# Mutating a minibinder against a Burkholderia carrier domain-containing protein

The target was a carrier domain-containing protein from Burkholderia.

Target sequence: MNDQPLILAPAGAPEQLRAQLIDELRAAVAATLHVAPDAPDVLDADLPLADAGLTSVELIDLIVSCQARHAIEFPPERLVGLTLGSLADGILAARDAGKGAR

Starting binder sequence: NIILKDPDEVFERVAGGVTFVVARRKNIILVQVGSRVWRFRDLGAREFADLAKRATFLADYKERHPEVSEADLIRWFERLSAEYAPNAEVIAQ

This is the structural model for those sequences.
Amino acid sequence: MNDQPLILAPAGAPEQLRAQLIDELRAAVAATLHVAPDAPDVLDADLPLADAGLTSVELIDLIVSCQARHAIEFPPERLVGLTLGSLADGILAARDAGKGAR
Amino acid sequence: NIILKDPDEVFERVAGGVTFVVARRKNIILVQVGSRVWRFRDLGAREFADLAKRATFLADYKERHPEVSEADLIRWFERLSAEYAPNAEVIAQ
Repeated sequence: MNDQPLILAPAGAPEQLRAQLIDELRAAVAATLHVAPDAPDVLDADLPLADAGLTSVELIDLIVSCQARHAIEFPPERLVGLTLGSLADGILAARDAGKGAR
Repeated sequence: NIILKDPDEVFERVAGGVTFVVARRKNIILVQVGSRVWRFRDLGAREFADLAKRATFLADYKERHPEVSEADLIRWFERLSAEYAPNAEVIAQ
């Protein structure tokens, strides 16, 4: 029994990692906002975090925390219109850079 | 006259030769990034903290990326501060 997926990056593995990251980020943001993280439509992945009530200070702190945790760096443009989805995409893209130079 | 007289709060930092200043007097905030100065009206201490945090982020980025131009830092600050654009006036560039 060998389910060894080749690295064909069909939607499966990247989408699972993305969903996991989004769930982790949602929990962190929900804690900051004092809302329940287990309501899946409370913090939609495409909702701008500023529209969800995150202040600029909290948003920058989130970015800095993500940079430290994942040993990555985002360009300042990442803060504009940030969503859980775009943040997760940025983390995955930065981690993928370790496979080869872009 | 680009500076505020007798400010209530001041943030100042130089990163890679680029000066970052955020200074508040009551409900006026001046921000300098390099040669560009904005005056923001009707903003208080909360907005000072917001703008200083954004300036800190850009200054940290400039230190890690010395090749980043002053023009890029100015453009990024404007984008990061777009919600305050109705309150802002460029007074030096």

All structures and binding changes here were computed rather than measured, and reflect how a structure prediction model judged each variant's interface.

## Lys53Tyr, Phe57Leu and Leu80Trp

The binder mutations Lys53Tyr, Phe57Leu and Leu80Trp were predicted to weaken binding greatly and were not kept. In the starting binder, Lys53 formed a salt bridge with target Asp61, Phe57 lay against target Ile63, Pro76 and Leu79, and Leu80 also met that leucine. The variant could not be placed reliably. Removing a charge while reshaping two nonpolar contacts may have spoiled the fit.

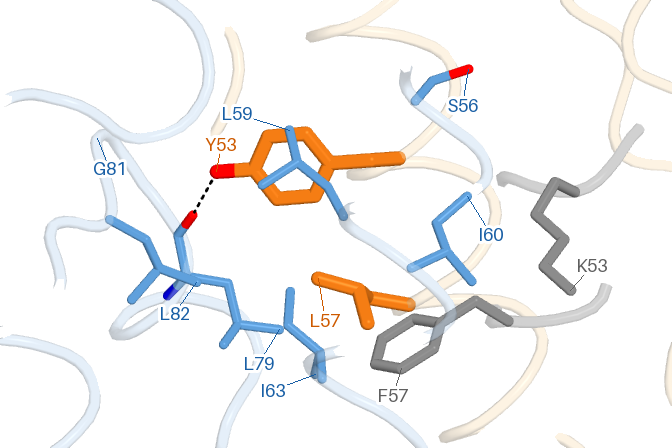
Phe57Leu and Lys53Tyr, with old side chains in gray, new ones in orange, and target residues including Ile60, Ile63 and Leu79 in blue. Throughout, dashed lines are the polar contacts of just the one model drawn; the text counts only contacts that most of the models share.

## Leu58Lys, Arg64Gln and Glu83Phe

The design with Leu58Lys, Arg64Gln and Glu83Phe scored far below the start. Binder Leu58 had rested on target Pro76, Arg64 had paired with target Glu73, and Glu83 had only grazed target Ser56. No dependable complex emerged, but a charge beside the nonpolar proline ring and the loss of an ion pair were plausible costs.

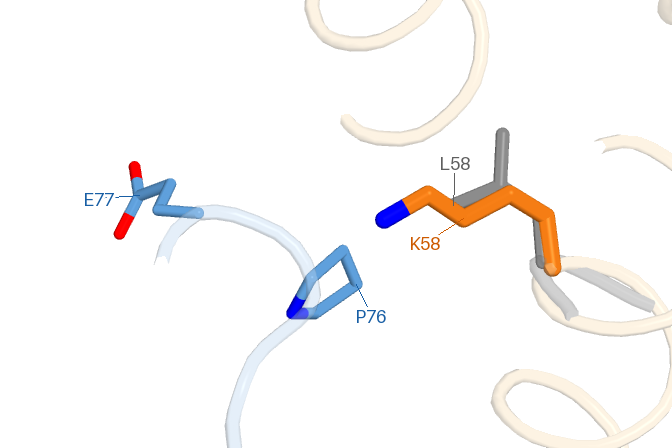
Leu58Lys superimposed on the earlier pose, with target Pro76 and Glu77.

## Phe57Ile, Tyr61Phe and Trp76Arg

Phe57Ile, Tyr61Phe and Trp76Arg sharply weakened predicted binding, so the start remained the best design so far. All three original aromatic side chains had touched target Pro76, and Trp76 had also hydrogen-bonded to target Glu77. The variant's placement was uncertain. Removing two aromatic groups and a hydroxyl may have dismantled the enclosure around the proline.

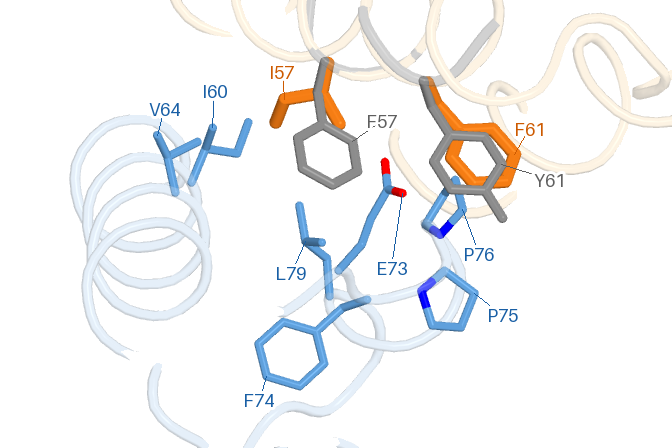
Phe57Ile and Tyr61Phe superimposed on the earlier pose, with target Glu73, Pro75, Pro76 and Leu79.

## Val14Arg, Arg54Ile and His65Asn

Val14Arg, Arg54Ile and His65Asn were predicted to strengthen binding greatly, and all three were carried forward. In the binder's first helix, Ile54 gave up arginine's hydrogen bond to target Ser56 but still lay against target Ile60. In the following loop, Asn65 kept histidine's hydrogen bond to target Glu73 without its packing. Position 14, on a strand, had no lasting target contact before or after. A compact hydrocarbon may suit the target isoleucine better than a flexible cation, although no mutation could be credited alone.

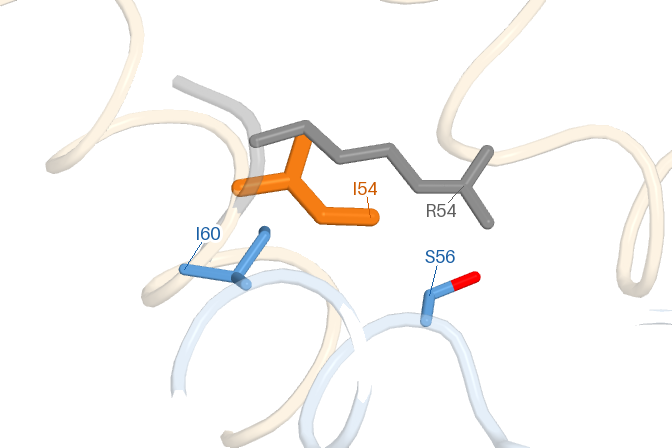
Arg54Ile with target Ser56 and Ile60.

## Ile54Val, Leu80Trp and Glu83Ile

With Ile54Val, Leu80Trp and Glu83Ile, the binder scored far below the best design so far. Val54 still reached target Ile60, and Trp80, in the second helix, added a contact there. However, Ile83 lost glutamate's hydrogen bond to the backbone of target Ser56, while target Glu77 lost its salt bridge to binder Arg75 and its hydrogen bond to binder Trp76. The extra nonpolar contact apparently did not compensate.

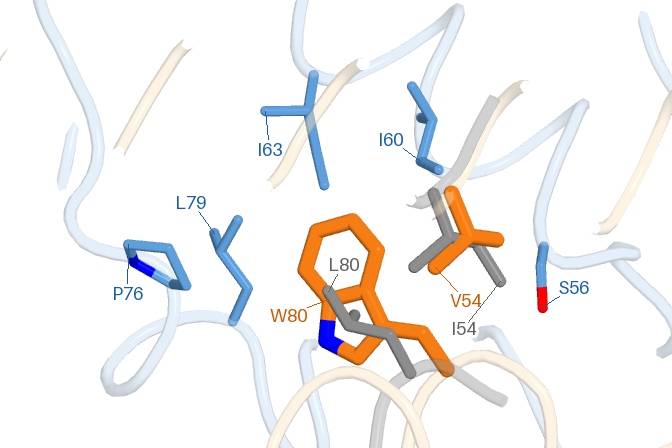
Leu80Trp and Ile54Val with target Ser56, Ile60 and Leu79.

## Ile54Leu, Leu58Phe and Arg64Tyr

Ile54Leu, Leu58Phe and Arg64Tyr weakened predicted binding and were dropped. Leu54 and Phe58 retained their respective partners, target Ile60 and Pro76. Tyr64 only brushed target Glu73, where arginine had made a salt bridge, and the polar links from binder Arg75 and Trp76 to target Glu77 disappeared. Poorer pairing with these two glutamates probably outweighed some new packing elsewhere.

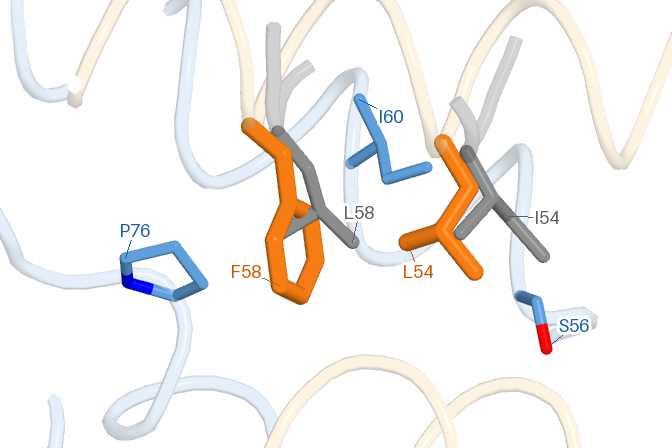
Ile54Leu and Leu58Phe with target Ser56, Ile60 and Pro76.

## Tyr61Ile, Leu80Lys and Glu83Gln

The combination of Tyr61Ile, Leu80Lys and Glu83Gln scored below the best design so far. The binder adopted a different pose. Tyr61 had covered target Glu73, Pro75 and Pro76, whereas Ile61 met target Ile60. Lys80 left target Ser56 and Leu79 for target Val64 and Gln67, and Gln83 had no steady partner. The original side chains may have helped set the binder's orientation.

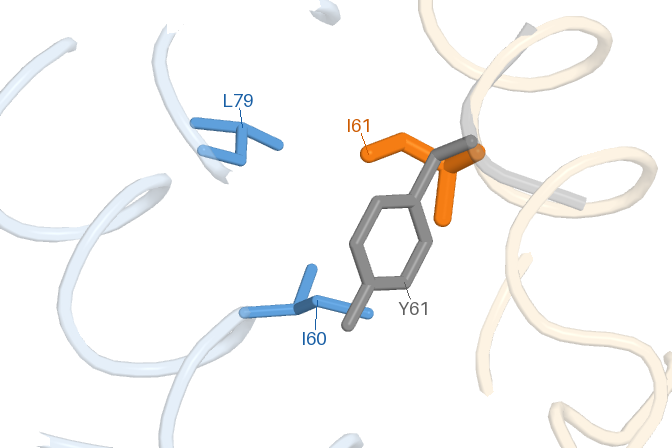
Tyr61Ile with target Ile60 and Leu79, the previous binder superimposed on the new pose.

## Val33Ile, Ala55Val and Trp76Asn

Val33Ile, Ala55Val and Trp76Asn were predicted to strengthen binding, making this the best design so far and the new basis for mutation. Binder positions 33, on a strand, and 55, in the first helix, made no persistent target contact in either form. Asn76 still touched target Pro76 but gave up tryptophan's packing and hydrogen bond with target Glu77, which also lost its salt bridge to binder Arg75. These contacts did not explain the gain; altered packing within the binder was one possibility.

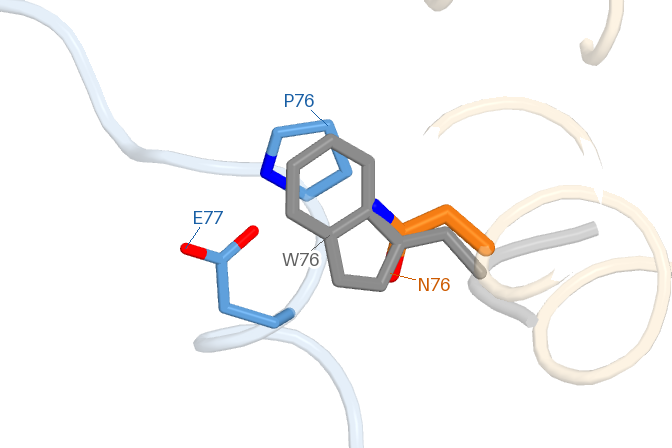
Trp76Asn with target Pro76 and Glu77.

## Asp50Glu, Ile54Val and Tyr61Glu

Asp50Glu, Ile54Val and Tyr61Glu left the binder scoring far below the best design so far. Asp50 and Ile54 had contacted Val57 and Ile60 on a target helix, and Tyr61 had lain along a target loop. No trustworthy pose was found. Glutamate at 61 would have replaced a broad ring with a negative charge near target Glu73, a likely source of repulsion.

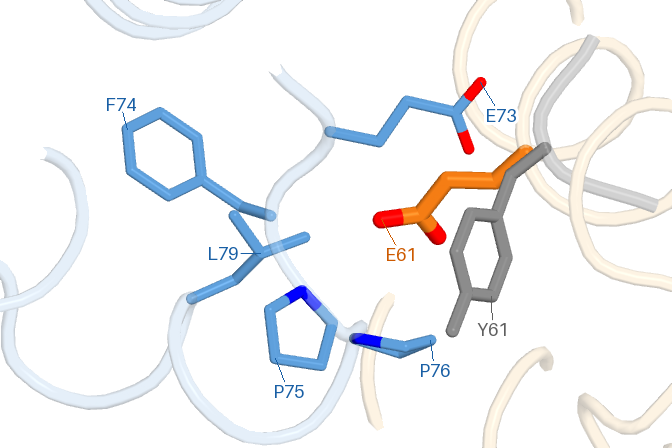
Tyr61Glu with target Glu73, Pro75 and Pro76.

## Lys53Leu, Asn65Tyr and Asn76Ile

Predicted binding was much weaker with Lys53Leu, Asn65Tyr and Asn76Ile, and none was retained. Leu53 stayed against target Val57 but could not form the salt bridge to target Asp61. Tyr65 exchanged a hydrogen bond to target Glu73 for packing along that loop, and Ile76 moved from target Pro76 to target Leu79 and Val80. In the shifted pose, binder Phe57 and Leu58 also left the proline. The new contacts seemed poor substitutes for those displaced.

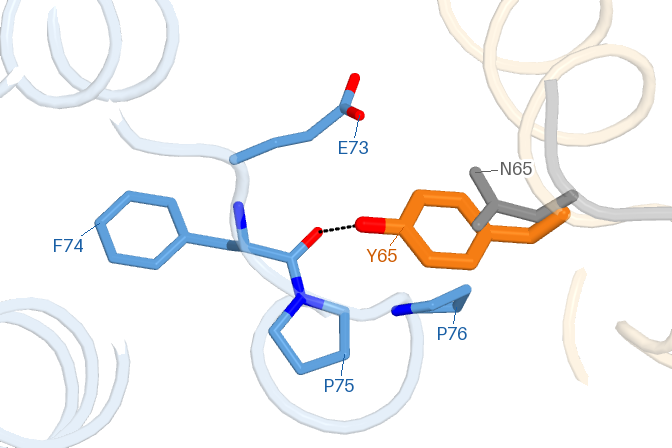
Asn65Tyr with target Glu73, Pro75 and Pro76, the previous binder superimposed on the new pose.

## Arg64Lys, Asn76Glu and Glu83Val

The design carrying Arg64Lys, Asn76Glu and Glu83Val scored far below the best design so far. Although still positive, Lys64 touched target Glu73 without reproducing arginine's salt bridge. Glu76 stayed on target Pro76 but brought its negative charge close to target Glu77, and Val83 lost glutamate's glancing contacts. A poorer electrostatic match to this acidic loop was a reasonable explanation.

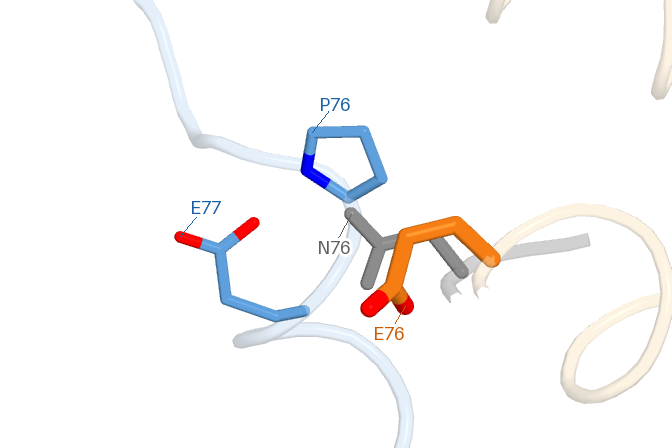
Asn76Glu with target Pro76 and Glu77.

## Asp50Glu, Leu58Arg and Asn65Lys

Asp50Glu, Leu58Arg and Asn65Lys were predicted to weaken binding severely and were discarded. The complex was too uncertain for its contacts to be read. Arginine would have put a charge where Leu58 had covered target Pro76. Lysine at 65, though opposite in charge to target Glu73, may have been too long to preserve asparagine's hydrogen bond.

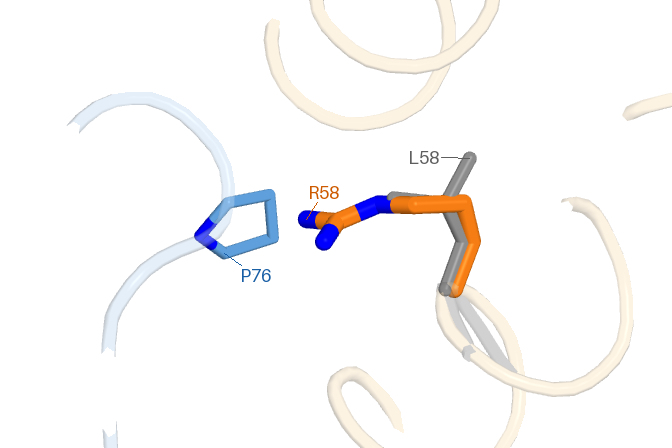
Leu58Arg superimposed on the earlier pose, with target Pro76.

## Phe57Tyr, Asn76Ala and Arg79Lys

Together, Phe57Tyr, Asn76Ala and Arg79Lys scored far below the best design so far. Phe57 had nestled among target Ile60, Ile63, Val64, Pro76 and Leu79. Tyr57 lost the valine contact and gained a hydrogen bond to the backbone of target Phe74. Ala76 and Lys79 still touched target Pro76 and Val80, respectively. Such modest changes hardly explained so large a drop, although burying a hydroxyl in a nonpolar patch may have been costly.

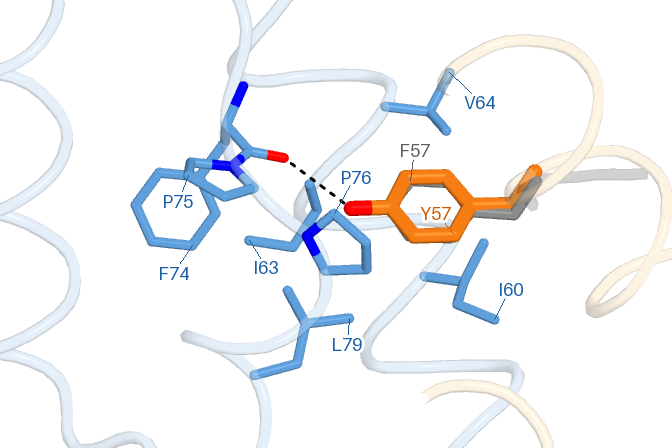
Phe57Tyr with target Ile60, Ile63, Val64, Phe74, Pro76 and Leu79.

## Ile54Met, Tyr61Arg and Glu83Val

Ile54Met, Tyr61Arg and Glu83Val greatly weakened modelled binding and were set aside. Met54 remained on target Ile60, and Val83 had no stable contact. Arg61 formed a salt bridge with target Glu73 and hydrogen bonds to target Gln67 and the backbone of target Phe74 and Pro75. Yet binder Phe57, Leu58 and Asn76 all lost contact with target Pro76, suggesting that added polar bonds could not replace close packing around the proline.

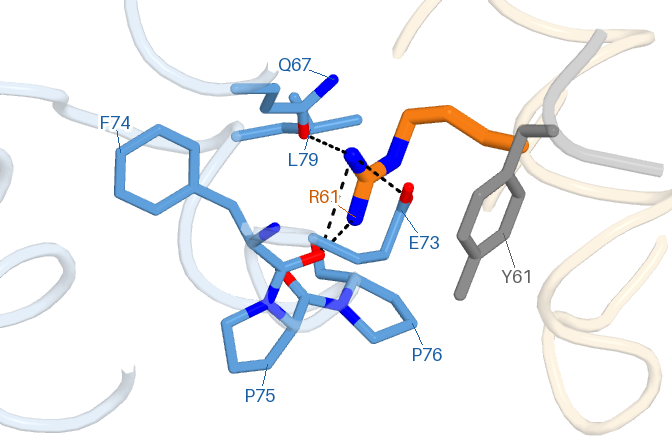
Tyr61Arg with target Gln67, Glu73, Phe74, Pro75 and Pro76.

## Phe57Met, Tyr61Asn and Asn76Arg

After Phe57Met, Tyr61Asn and Asn76Arg, the binder scored far below the best design so far. All three positions had bordered target Pro76, and no convincing arrangement was found for their replacements. Flexible methionine and small, polar asparagine probably could not supply the flat surfaces of the two rings.

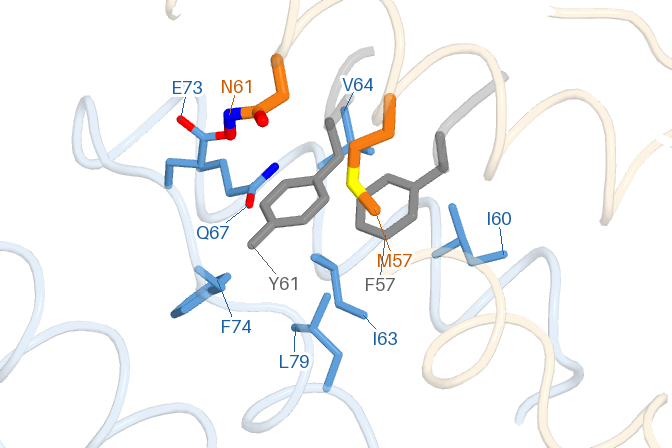
Phe57Met and Tyr61Asn with target Ile60, Ile63, Val64, Glu73 and Leu79.

## Leu58Ile, Tyr61Phe and Asn76Ile

Leu58Ile, Tyr61Phe and Asn76Ile were predicted to weaken binding greatly and were not adopted. The binder sat differently, with all three positions away from target Pro76. Ile58 had no steady partner, Phe61 met target Leu59 and Ile60, and Ile76 met target Val57 and Ile60. Hydrophobicity alone thus seemed insufficient to hold the earlier pose.

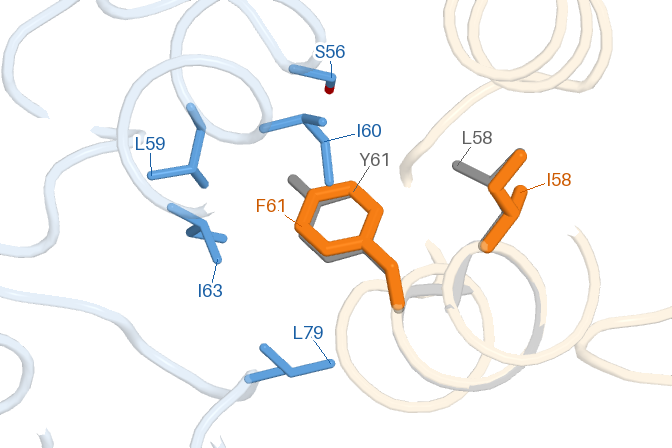
Tyr61Phe and Leu58Ile with target Leu59, Ile60 and Ile63, the previous binder superimposed on the new pose.

## Asp50Val, Arg79His and Leu80Ile

The design with Asp50Val, Arg79His and Leu80Ile scored far below the best design so far. The three positions kept their respective contacts with target Val57, Val80 and Leu79, but position 80 lost its backbone hydrogen bond to target Ser56. Since binder Asn76 and Glu83 gained hydrogen bonds, the contacts offered no clear explanation.

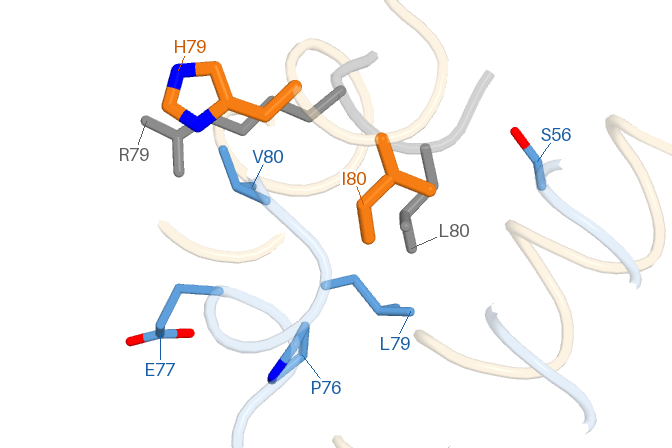
Leu80Ile and Arg79His with target Ser56, Leu79 and Val80.

## Asp50Gln, Phe57Arg and Arg79Ala

Asp50Gln, Phe57Arg and Arg79Ala sharply weakened predicted binding and were rejected. The binder's position could not be established. Arg57 would have carried a charge into the nonpolar patch that phenylalanine had occupied, and Ala79 was probably too short to retain arginine's packing against target Val80.

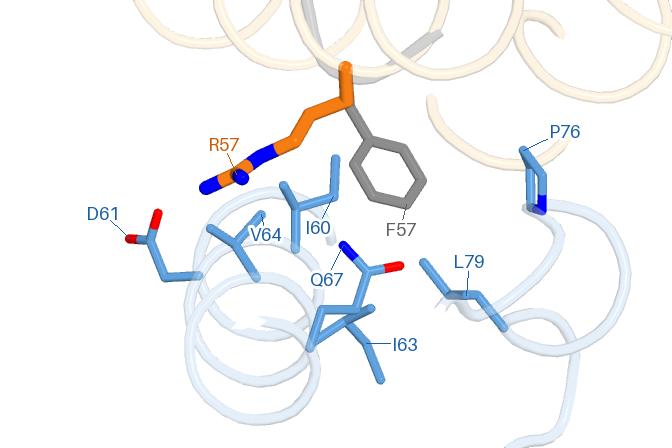
Phe57Arg superimposed on the earlier pose, with target Ile60, Ile63, Val64, Pro76 and Leu79.

## Leu58Met, Arg64Val and Arg79Gly

Leu58Met, Arg64Val and Arg79Gly scored far below the best design so far. Met58 no longer held target Pro76, Val64 could not form a salt bridge with target Glu73, and Gly79 scarcely reached target Val80. Binder Asn76 gained contact with target Glu77, apparently too little to offset these losses. Glycine may also have loosened the second helix.

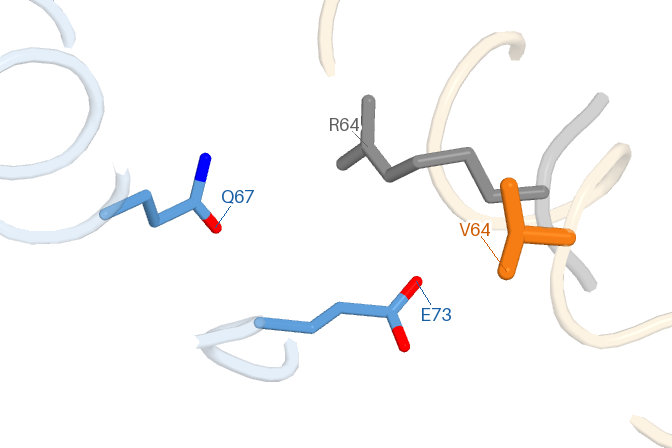
Arg64Val with target Gln67 and Glu73.

## The final design and what the target favors

The best design overall combined Val14Arg, Arg54Ile and His65Asn with Val33Ile, Ala55Val and Trp76Asn. It scored far above the start, and its interface was predicted with confidence.

Final binder sequence: NIILKDPDEVFERRAGGVTFVVARRKNIILVQIGSRVWRFRDLGAREFADLAKIVTFLADYKERNPEVSEADLIRNFERLSAEYAPNAEVIAQ

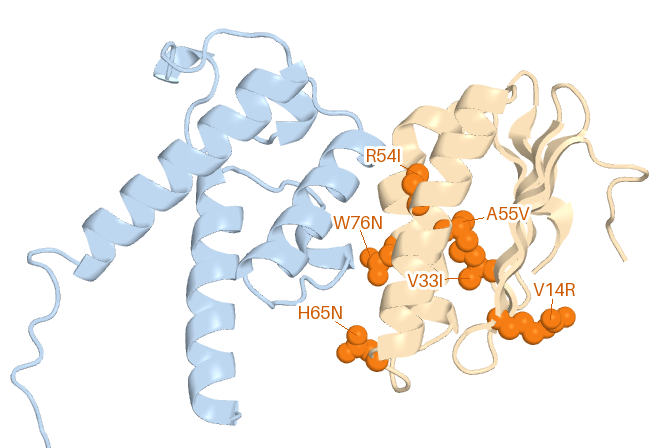
The final complex, with the target in pale blue, the binder in pale orange and side chains that differ from the start as orange spheres.

Because mutations always came in groups, the preferences at single positions remain inferences. The predictions favored a nonpolar center on the binder's first helix: Phe57 among target Ile60, Ile63, Val64, Pro76 and Leu79, Ile54 on target Ile60, Leu58 on target Pro76, and the ring of Tyr61 across target Glu73, Pro75 and Pro76. From the second helix, Leu80 met target Leu79 and made a backbone hydrogen bond to target Ser56, the long side chain of Arg79 lay on target Val80, and small, neutral Asn76 bordered target Pro76.

Around this center, the predictions favored partners for the target's acidic residues: positive Lys53 for target Asp61, and both positive Arg64 and hydrogen-bonding Asn65 for target Glu73. They disfavored designs that put charges at binder positions 57, 58 or 61, placed an acid beside target Glu73 or Glu77, broke the salt bridges of Lys53 or Arg64, or traded the packing around target Pro76 for new contacts elsewhere.